Client: The target is glutathione transferase, with this sequence: MITLHHLNQSRSKRIIWLLEELGVDYNIQAYQRDTKTHLAPPELKAIHPLGKSPVIEEDGDVLAESGAITETLIERFAPDKLAPPRDSQDYATYRHWLHFAESSAMVPTLLTIFLSMEPNETQFLSGYAATEMEKVMGYLNQVLDGKTYLVGDKLTGADIMMSFIPELLANLGELSKYPNLARYHQHLSSLPGNQKAAALEAEYDA

The starting minibinder is: SMVRPGESPFARAVNRFLDRLIENPDLTEEEAAKKYDYFFGMLLDDAMTERDSEAFLRLREEFLRLFRERHS

Structure prediction before any mutation:
């Protein structure tokens, strides 16, 4: 049985959504940040030395990295449902978006947020982060023109991984600038598995 | 204002988000702290070092100080 080690109020909620879409039996071990320091609890370091979330565990075998977890579990349990055929042209596109979500999209996003916490101006990093955010979000919005999902005509692990990006823009009040991303976010939010995952996260984060 | 003005629309959006929490008359300090922690927690996906925790807590305390000033 798979155990998801989930840090509350983190991006690991995407793996809850994945597990619901897979329809497999699983356990969630939830962890709270320390109320004074906001450090992740030391118990996560006992599971994986970086002390990060998400991490899955099965029969003593540990796997970290949300993209690796998503790809691994889809190949094992739902290769025909949540991924295109491995020998199709769409498979390379699926892998591209799977990785894009945590690389090209996430890097400028994190830089932008961390720079907003920085008390002093930066010269290079501020400009780099600003330019990359505009390029990445504009590109993603353009790609989604006329599309319901990132890959083909069905939900894949790529959409689950990408779901954090339009959610973040919505929280910031910036999503309406990107109408295709806004439509995409609304559609993903309507999916029963995503709604169930949100309810489970709220229960564990309470 | 919580953070220095950024040059990009997204950096300014973070500043506006934090200022909206500070200026919201319907929030208690506890509720504002929870919304702050949730937003930054979603982005801080890891075991922070003590140095990073100190930086986070400094900014969090400045946010709460401005909140209290607005609501006193």
């Amino acid at each position: 049985m798979i155990t998801l080690h989930h840090l509350n109020q983190s991006r690991s909620k995407r793996i809850i959504w994945l597990l619901e879409e897979l329809g497999v039996d699983y356990n969630i071990q939830a962890y709270q940040r320390d109320t004074k320091t906001h450090l992740a609890p030391p118990e996560l370091k006992a599971i994986h030395p970086l002390g990060k979330s998400p991490v899955i565990e099965e029969d003593g075998d540990v796997l970290a990295e949300s993209g690796a977890i998503t790809e691994t579990l889809i190949e094992r349990f739902a290769p025909d449902k949540l991924a295109p055929p491995r020998d199709s042209q769409d498979y390379a596109t699926y892998r591209h978006w799977l990785h894009f979500a945590e690389s090209s999209a996430m890097v400028p996003t994190l830089l932008t947020i961390f720079l907003s916490m920085e008390p002093n101006e930066t010269q290079f990093l501020s400009g780099y982060a600003a330019t990359e955010m505009e390029k990445v979000m504009g590109y993603l919005n353009q790609v989604l023109d006329g599309k319901t999902y990132l890959v083909g005509d069905k939900l894949t692990g790529a959409d689950i991984m990408m779901s954090f990006i339009p959610e973040l823009l919505a929280n910031l009040g910036e999503l309406s600038k990107y109408p295709n991303l806004a439509r995409y976010h609304q559609h993903l939010s309507s999916l029963p598995g995503n709604q169930k995952a949100a309810a489970l996260e709220a229960e564990y984060d309470a | 204002s919580m953070v220095r003005p950024g040059e990009s629309p997204f950096a300014r959006a973070v500043n506006r988000f934090l200022d909206r929490l500070i200026e919201n008359p319907d929030l208690t300090e506890e509720e504002a702290a929870k919304k702050y922690d949730y937003f930054f927690g979603m982005l801080l996906d890891d075991a922070m070092t003590e140095r990073d925790s100190e930086a986070f807590l400094r900014l969090r305390e400045e946010f709460l100080r401005l909140f209290r000033e607005r609501h006193s």

Consultant: All structures and binding effects here are computed estimates that experiments would have to confirm.

Client: True or false: relative to the starting sequence, L43V+M48F would favor binding.

Consultant: False; predicted binding is about the same, so the start remains the parent sequence. In binder helix 2, Leu43 rests against target Ile113, Phe164 and Leu168. Valine keeps Ile113 and adds a backbone hydrogen bond to target Arg11. In the following loop, binder Met48 lies against target His38, whereas phenylalanine only grazes Leu39. Binder Asp46 also loses its salt bridge to target Lys52.

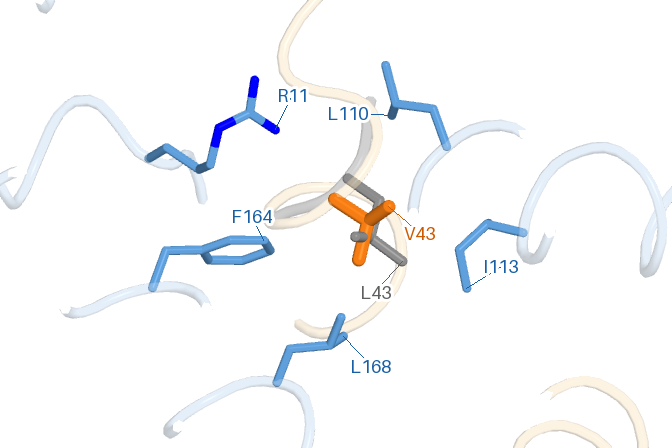
L43V, with the old side chain gray, the new one orange, and target residues including Arg11, Ile113, Phe164 and Leu168 blue. In every panel, a dashed line is a polar contact in that particular model; the text counts only contacts that most of the models share.

Client: Does M48Y undermine what the parent sequence already does well?

Consultant: No, it is predicted to keep pace, and the parent stays. Tyrosine sits against target His38 as methionine does, suggesting that either can cover that ring. Binder Arg4 also picks up target Asn120.

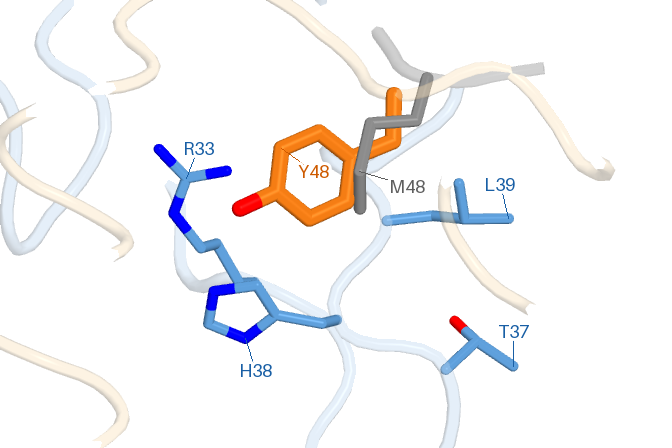
M48Y beside target Arg33, Thr37, His38 and Leu39.

Client: Suppose R16H+R60H were introduced. What would happen to binding?

Consultant: It is predicted to weaken, so neither edit is kept. Binder Arg16, in helix 1, forms a salt bridge with target Glu174, while Arg60, in helix 3, has no stable partner on the target. Shorter, mostly neutral histidine would plausibly lose that bridge. However, the variant cannot be placed reliably on the target, and this round doesn't separate the edits.

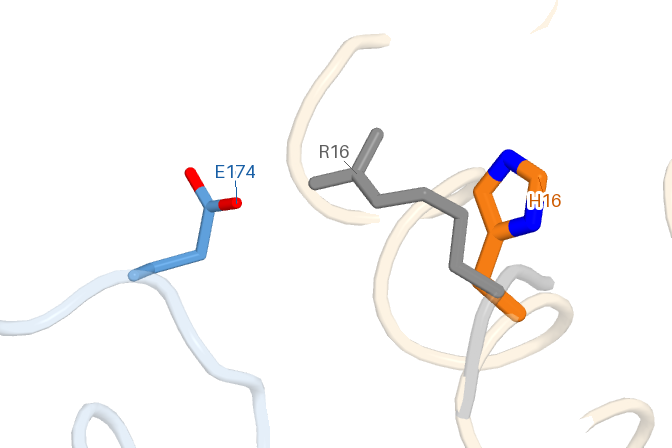
R16H beside target Glu174.

Client: If the parent sequence acquires F39N, which direction would binding move?

Consultant: Probably nowhere; the prediction is flat and the parent stands. Binder Phe39, in helix 2, covers target Leu168 and Leu172, while asparagine hydrogen-bonds to Asn171 instead. Binder helix 1 gains contacts with target Leu172, but others go, including the backbone bond from binder Leu44 to target Arg33. Gains and losses may cancel.

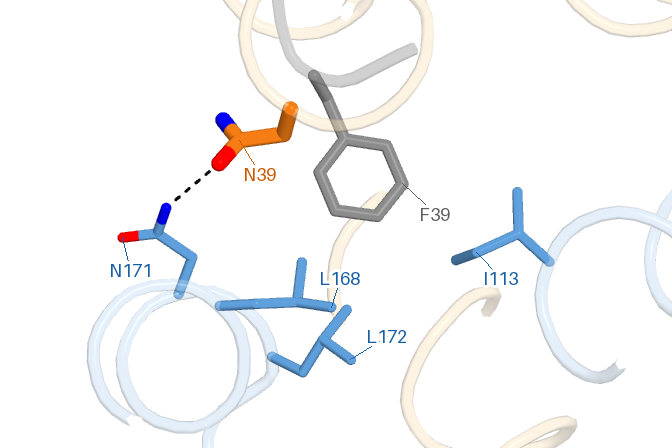
F39N among target Ile113, Leu168, Asn171 and Leu172.

Client: If I left L57Q off the panel, would I miss a better binder?

Consultant: No, it is expected to bind about the same, so leucine stays. In binder helix 3, either side chain lies along target Lys36 and Thr37, which suggests this polar loop doesn't need a hydrophobic partner.

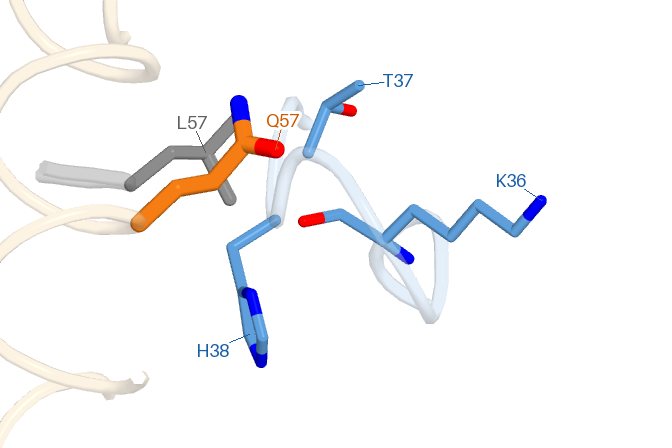
L57Q beside target Lys36, Thr37 and His38.

Client: How does F39N+F40N alter the interaction?

Consultant: It leaves predicted binding essentially unaltered and isn't carried forward. The binder's Phe39 meets target Leu168 and Leu172, and its Phe40 meets target Ile113 and Met117. The asparagines only brush those surfaces. Losing so much hydrophobic contact would usually be costly, and gains such as binder Val14 reaching target Leu172 don't clearly explain the tolerance.

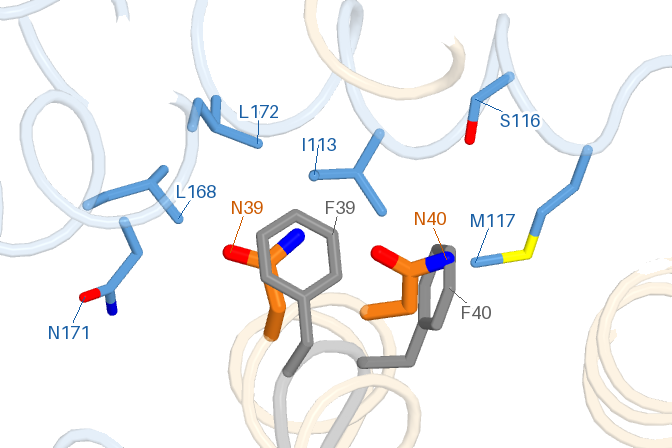
F39N+F40N with target Ile113, Met117, Leu168 and Leu172.

Client: True or false: Y38H would favor binding over the parent sequence.

Consultant: False; modelled binding hardly changes, and tyrosine stays. Binder Tyr38, in helix 2, leans on target Gln9 and hydrogen-bonds to Lys13. The smaller histidine just skims target Gln9 and Glu201. A new hydrogen bond from binder Arg20 to the backbone of target Leu172 may compensate.

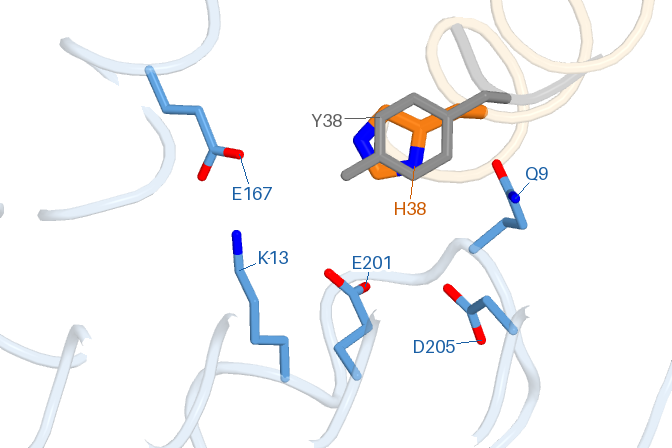
Y38H near target Gln9, Lys13 and Glu201.

Client: Does A47G undermine the parent sequence or build on it?

Consultant: Neither; it keeps pace in the predictions and isn't adopted. The binder's loop residue Ala47 makes only glancing contact around target Leu50, Gly51 and Lys52, and glycine makes no lasting contact. The methyl group apparently contributes little.

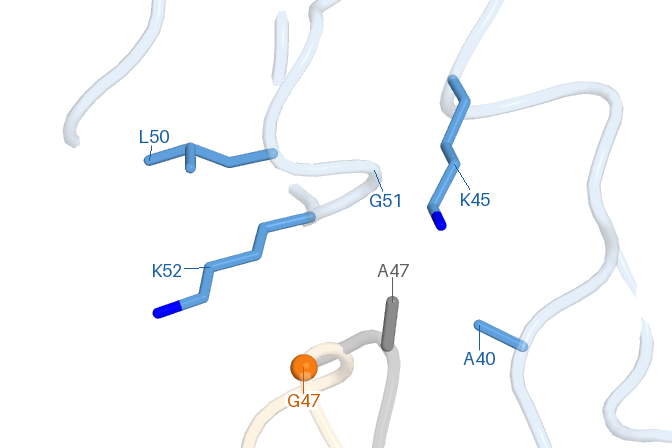
A47G near target Leu50, Gly51 and Lys52.

Client: Suppose the binder took on F17Q+R60N. What would happen?

Consultant: Binding is expected to weaken, so the parent stands. Binder Phe17, in helix 1, lightly touches target Asn171 and Leu172, and binder Arg60 has no steady partner there. The variant's placement is uncertain, so contacts don't explain the loss. Both weakened variants so far replace Arg60, but neither isolates it.

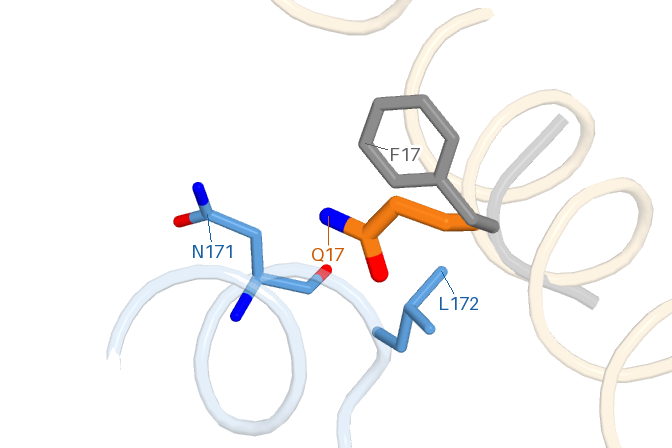
F17Q beside target Asn171 and Leu172.

Client: If the parent sequence acquires L43V alone, which way would binding move?

Consultant: Upward, by prediction, and this becomes the parent sequence. Valine gives up leucine's contact with target Leu168 but retains Ile113 and Phe164, and its backbone hydrogen-bonds to target Arg11. Binder Val14 gains target Leu172, while binder Ser8 leaves target Ala130. The smaller side chain may let the helix settle more comfortably. Comparison with the first round suggests that M48F cancels this benefit.

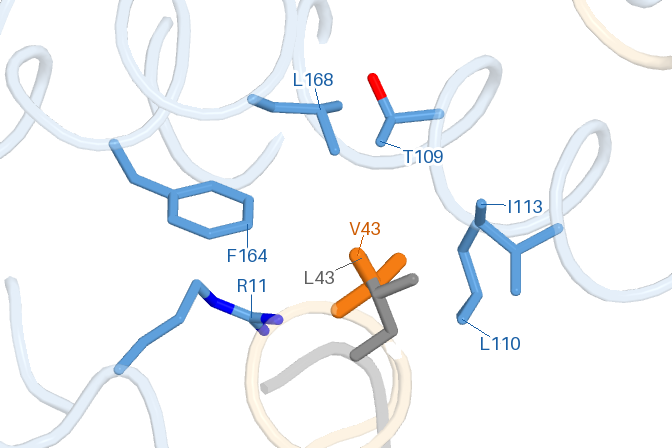
L43V among target Arg11, Ile113, Phe164 and Leu168.

Client: If I left F10W+A11V off the panel, would I miss a better binder?

Consultant: Yes, keep it; it is predicted to bind far better and becomes the parent sequence. In binder helix 1, Phe10 sits among target Met133, Leu169, Glu174 and Tyr178. Tryptophan keeps these, reaches Met137 and Leu172, and hydrogen-bonds to Glu134. Its larger ring and NH donor seem to suit a greasy pocket with an acidic edge.

Binder Ala11 only grazes target Thr112 and Ser116, whereas valine nestles against Leu115 and Ser116. Binder Arg4 loses a hydrogen bond to the backbone of target Glu118. Since the edits arrive together, neither can take the credit alone.

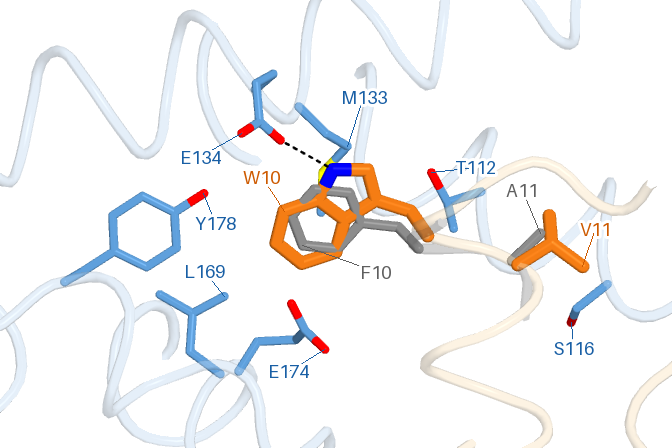
F10W+A11V with target Ser116, Met133, Glu134, Leu169, Glu174 and Tyr178.

Client: State how V14I alters the interaction.

Consultant: Its computed strength is about the same, so valine stays. Binder Val14, in helix 1, already contacts target Ser116 and Leu172. Isoleucine extends to Thr112 and Ile113 too, so there seems to be room for the extra carbon but little reward.

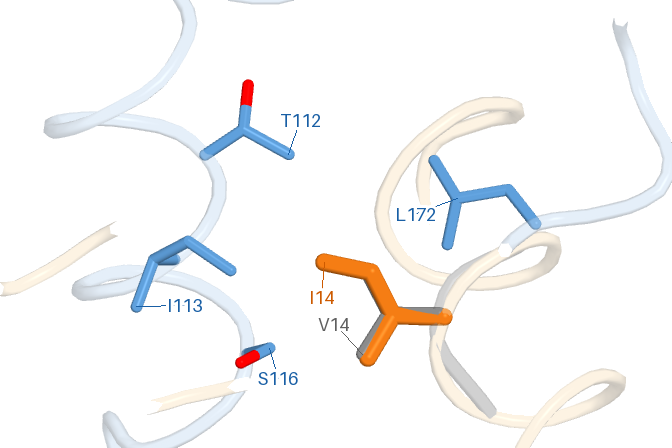
V14I among target Thr112, Ile113, Ser116 and Leu172.

Client: True or false: relative to the parent sequence, A47Q would favor binding.

Consultant: False; predicted binding is much the same, and the parent is unchanged. Binder Ala47 now brushes target Leu110. Glutamine also reaches target Lys52 and Phe114, but only faintly. As with glycine, this loop position seems to matter little.

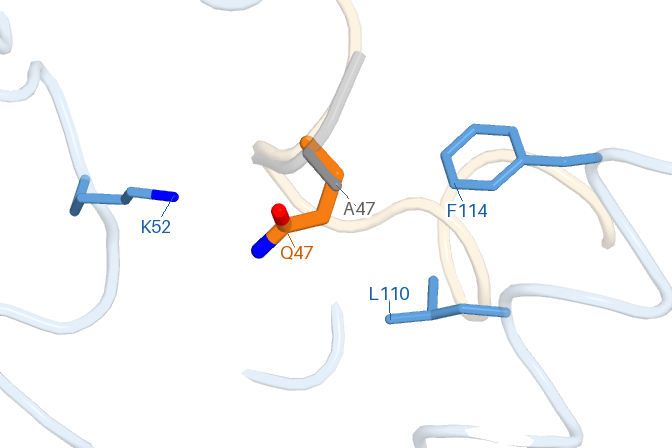
A47Q near target Lys52, Leu110 and Phe114.

Client: Does D52V undermine what the parent sequence already does well?

Consultant: No, it builds on it, with a large predicted gain, and becomes the parent sequence. In binder helix 3, aspartate and valine both lie against target Phe114. The likely difference is chemical: a carboxylate pays to shed water beside a nonpolar ring, whereas valine benefits from burial. That is an inference, since no new contact appears, and binder Phe17 even loosens from target Leu172.

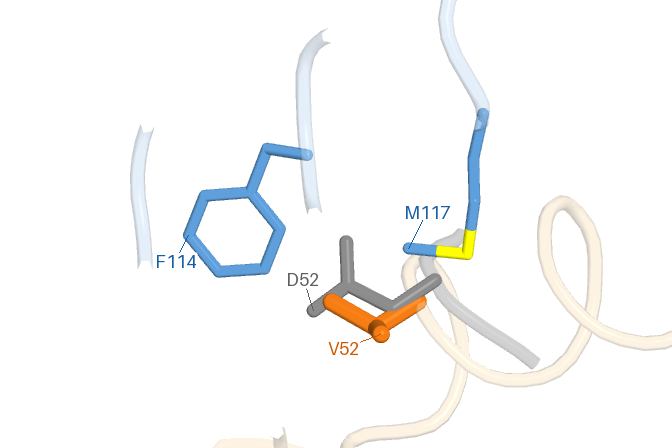
D52V beside target Phe114 and Met117.

Client: Suppose R20L were introduced. What would happen to binding?

Consultant: It is predicted to weaken sharply, so arginine stays. Binder Arg20, in helix 1, hydrogen-bonds to the backbone of target Asn171 and Leu172. Leucine touches Asn171, but its side chain cannot donate those bonds. Binder Trp10 also loses target Met133 and Glu134 and picks up Ser116, suggesting that Arg20 helps keep the helix seated.

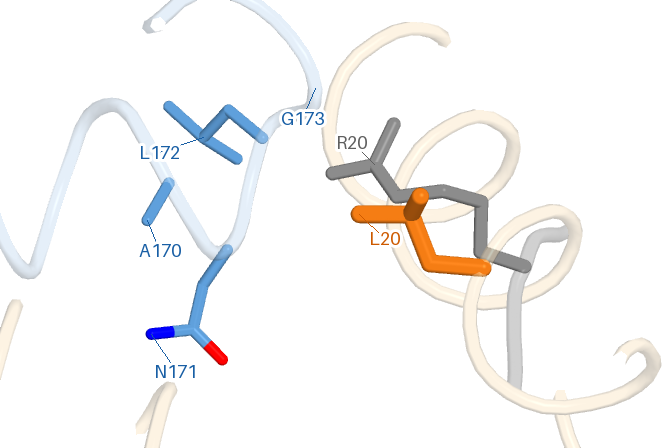
R20L, with the old binder laid onto the new pose, near target Asn171, Leu172 and Gly173.

Client: If the parent sequence acquires A55G, which direction would binding move?

Consultant: Probably nowhere; modelled binding stays flat, and alanine is retained. Binder Ala55, in helix 3, rests on target Met117, which glycine scarcely reaches. Binder Phe40 loses Met117 too, while binder Trp10 gains target Ala130. Some coverage of that methionine appears dispensable.

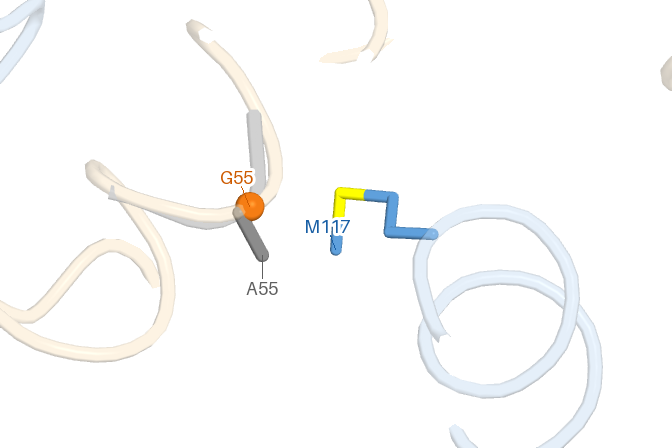
A55G beside target Met117.

Client: If I left F17L+R20V off the panel, would I miss a better binder?

Consultant: No, drop it; predicted binding declines steeply. Binder Phe17 skims target Asn171 and Leu172, and binder Arg20 bonds to their backbone, but neither replacement holds any contact. The binder shifts, and its Trp10 again loses target Met133 and Glu134. The resemblance to R20L points to the missing arginine, though F17L may contribute.

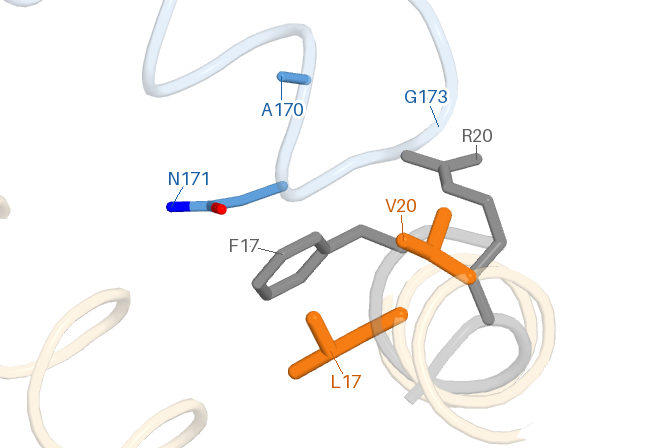
F17L+R20V, with the old binder laid onto the new pose, near target Ala170, Asn171 and Gly173.

Client: Which design ranks highest overall?

Consultant: The one carrying F10W+A11V+L43V+D52V, which is predicted to bind far better than the start and has a confidently modelled interface: SMVRPGESPWVRAVNRFLDRLIENPDLTEEEAAKKYDYFFGMVLDDAMTERVSEAFLRLREEFLRLFRERHS

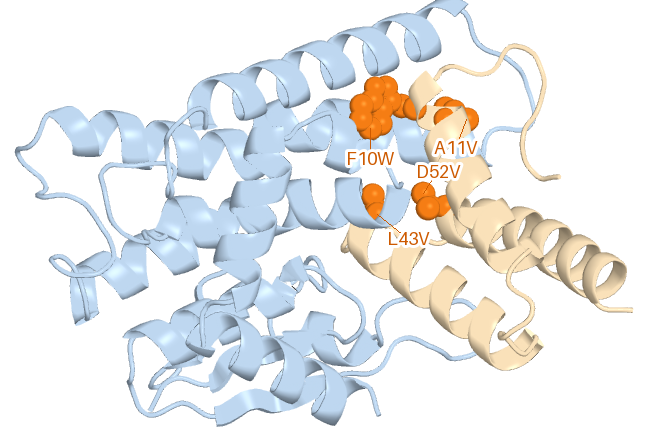
The final complex, with the target pale blue, the binder pale orange, and the side chains changed by F10W+A11V+L43V+D52V as orange spheres.

Client: So what does this target want from a binder?

Consultant: In binder helix 1, the predictions favor Trp10 and Val11 as a pair. The tryptophan fills the pocket around target Met133, Met137 and Leu169 and bonds to Glu134, while the valine meets target Leu115 and Ser116. They also favor keeping binder Arg20 as a long hydrogen-bond donor to the target backbone at Asn171 and Leu172 and, less certainly, binder Arg16 opposite target Glu174.

Elsewhere they favor compact hydrophobic side chains: binder Val43 against target Ile113 and Phe164, and binder Val52 against target Phe114. Binder Met42 and Asp45 engage the region around target Arg11, though no round tests them. Binder positions 14, 38, 39, 40, 47, 55 and 57 tolerate the edits tried without improving, as does position 48 with tyrosine.

The predictions argue against aspartate at binder position 52, phenylalanine at 48 alongside Val43, the pairs R16H+R60H and F17Q+R60N, and trading Arg20 for a short aliphatic side chain.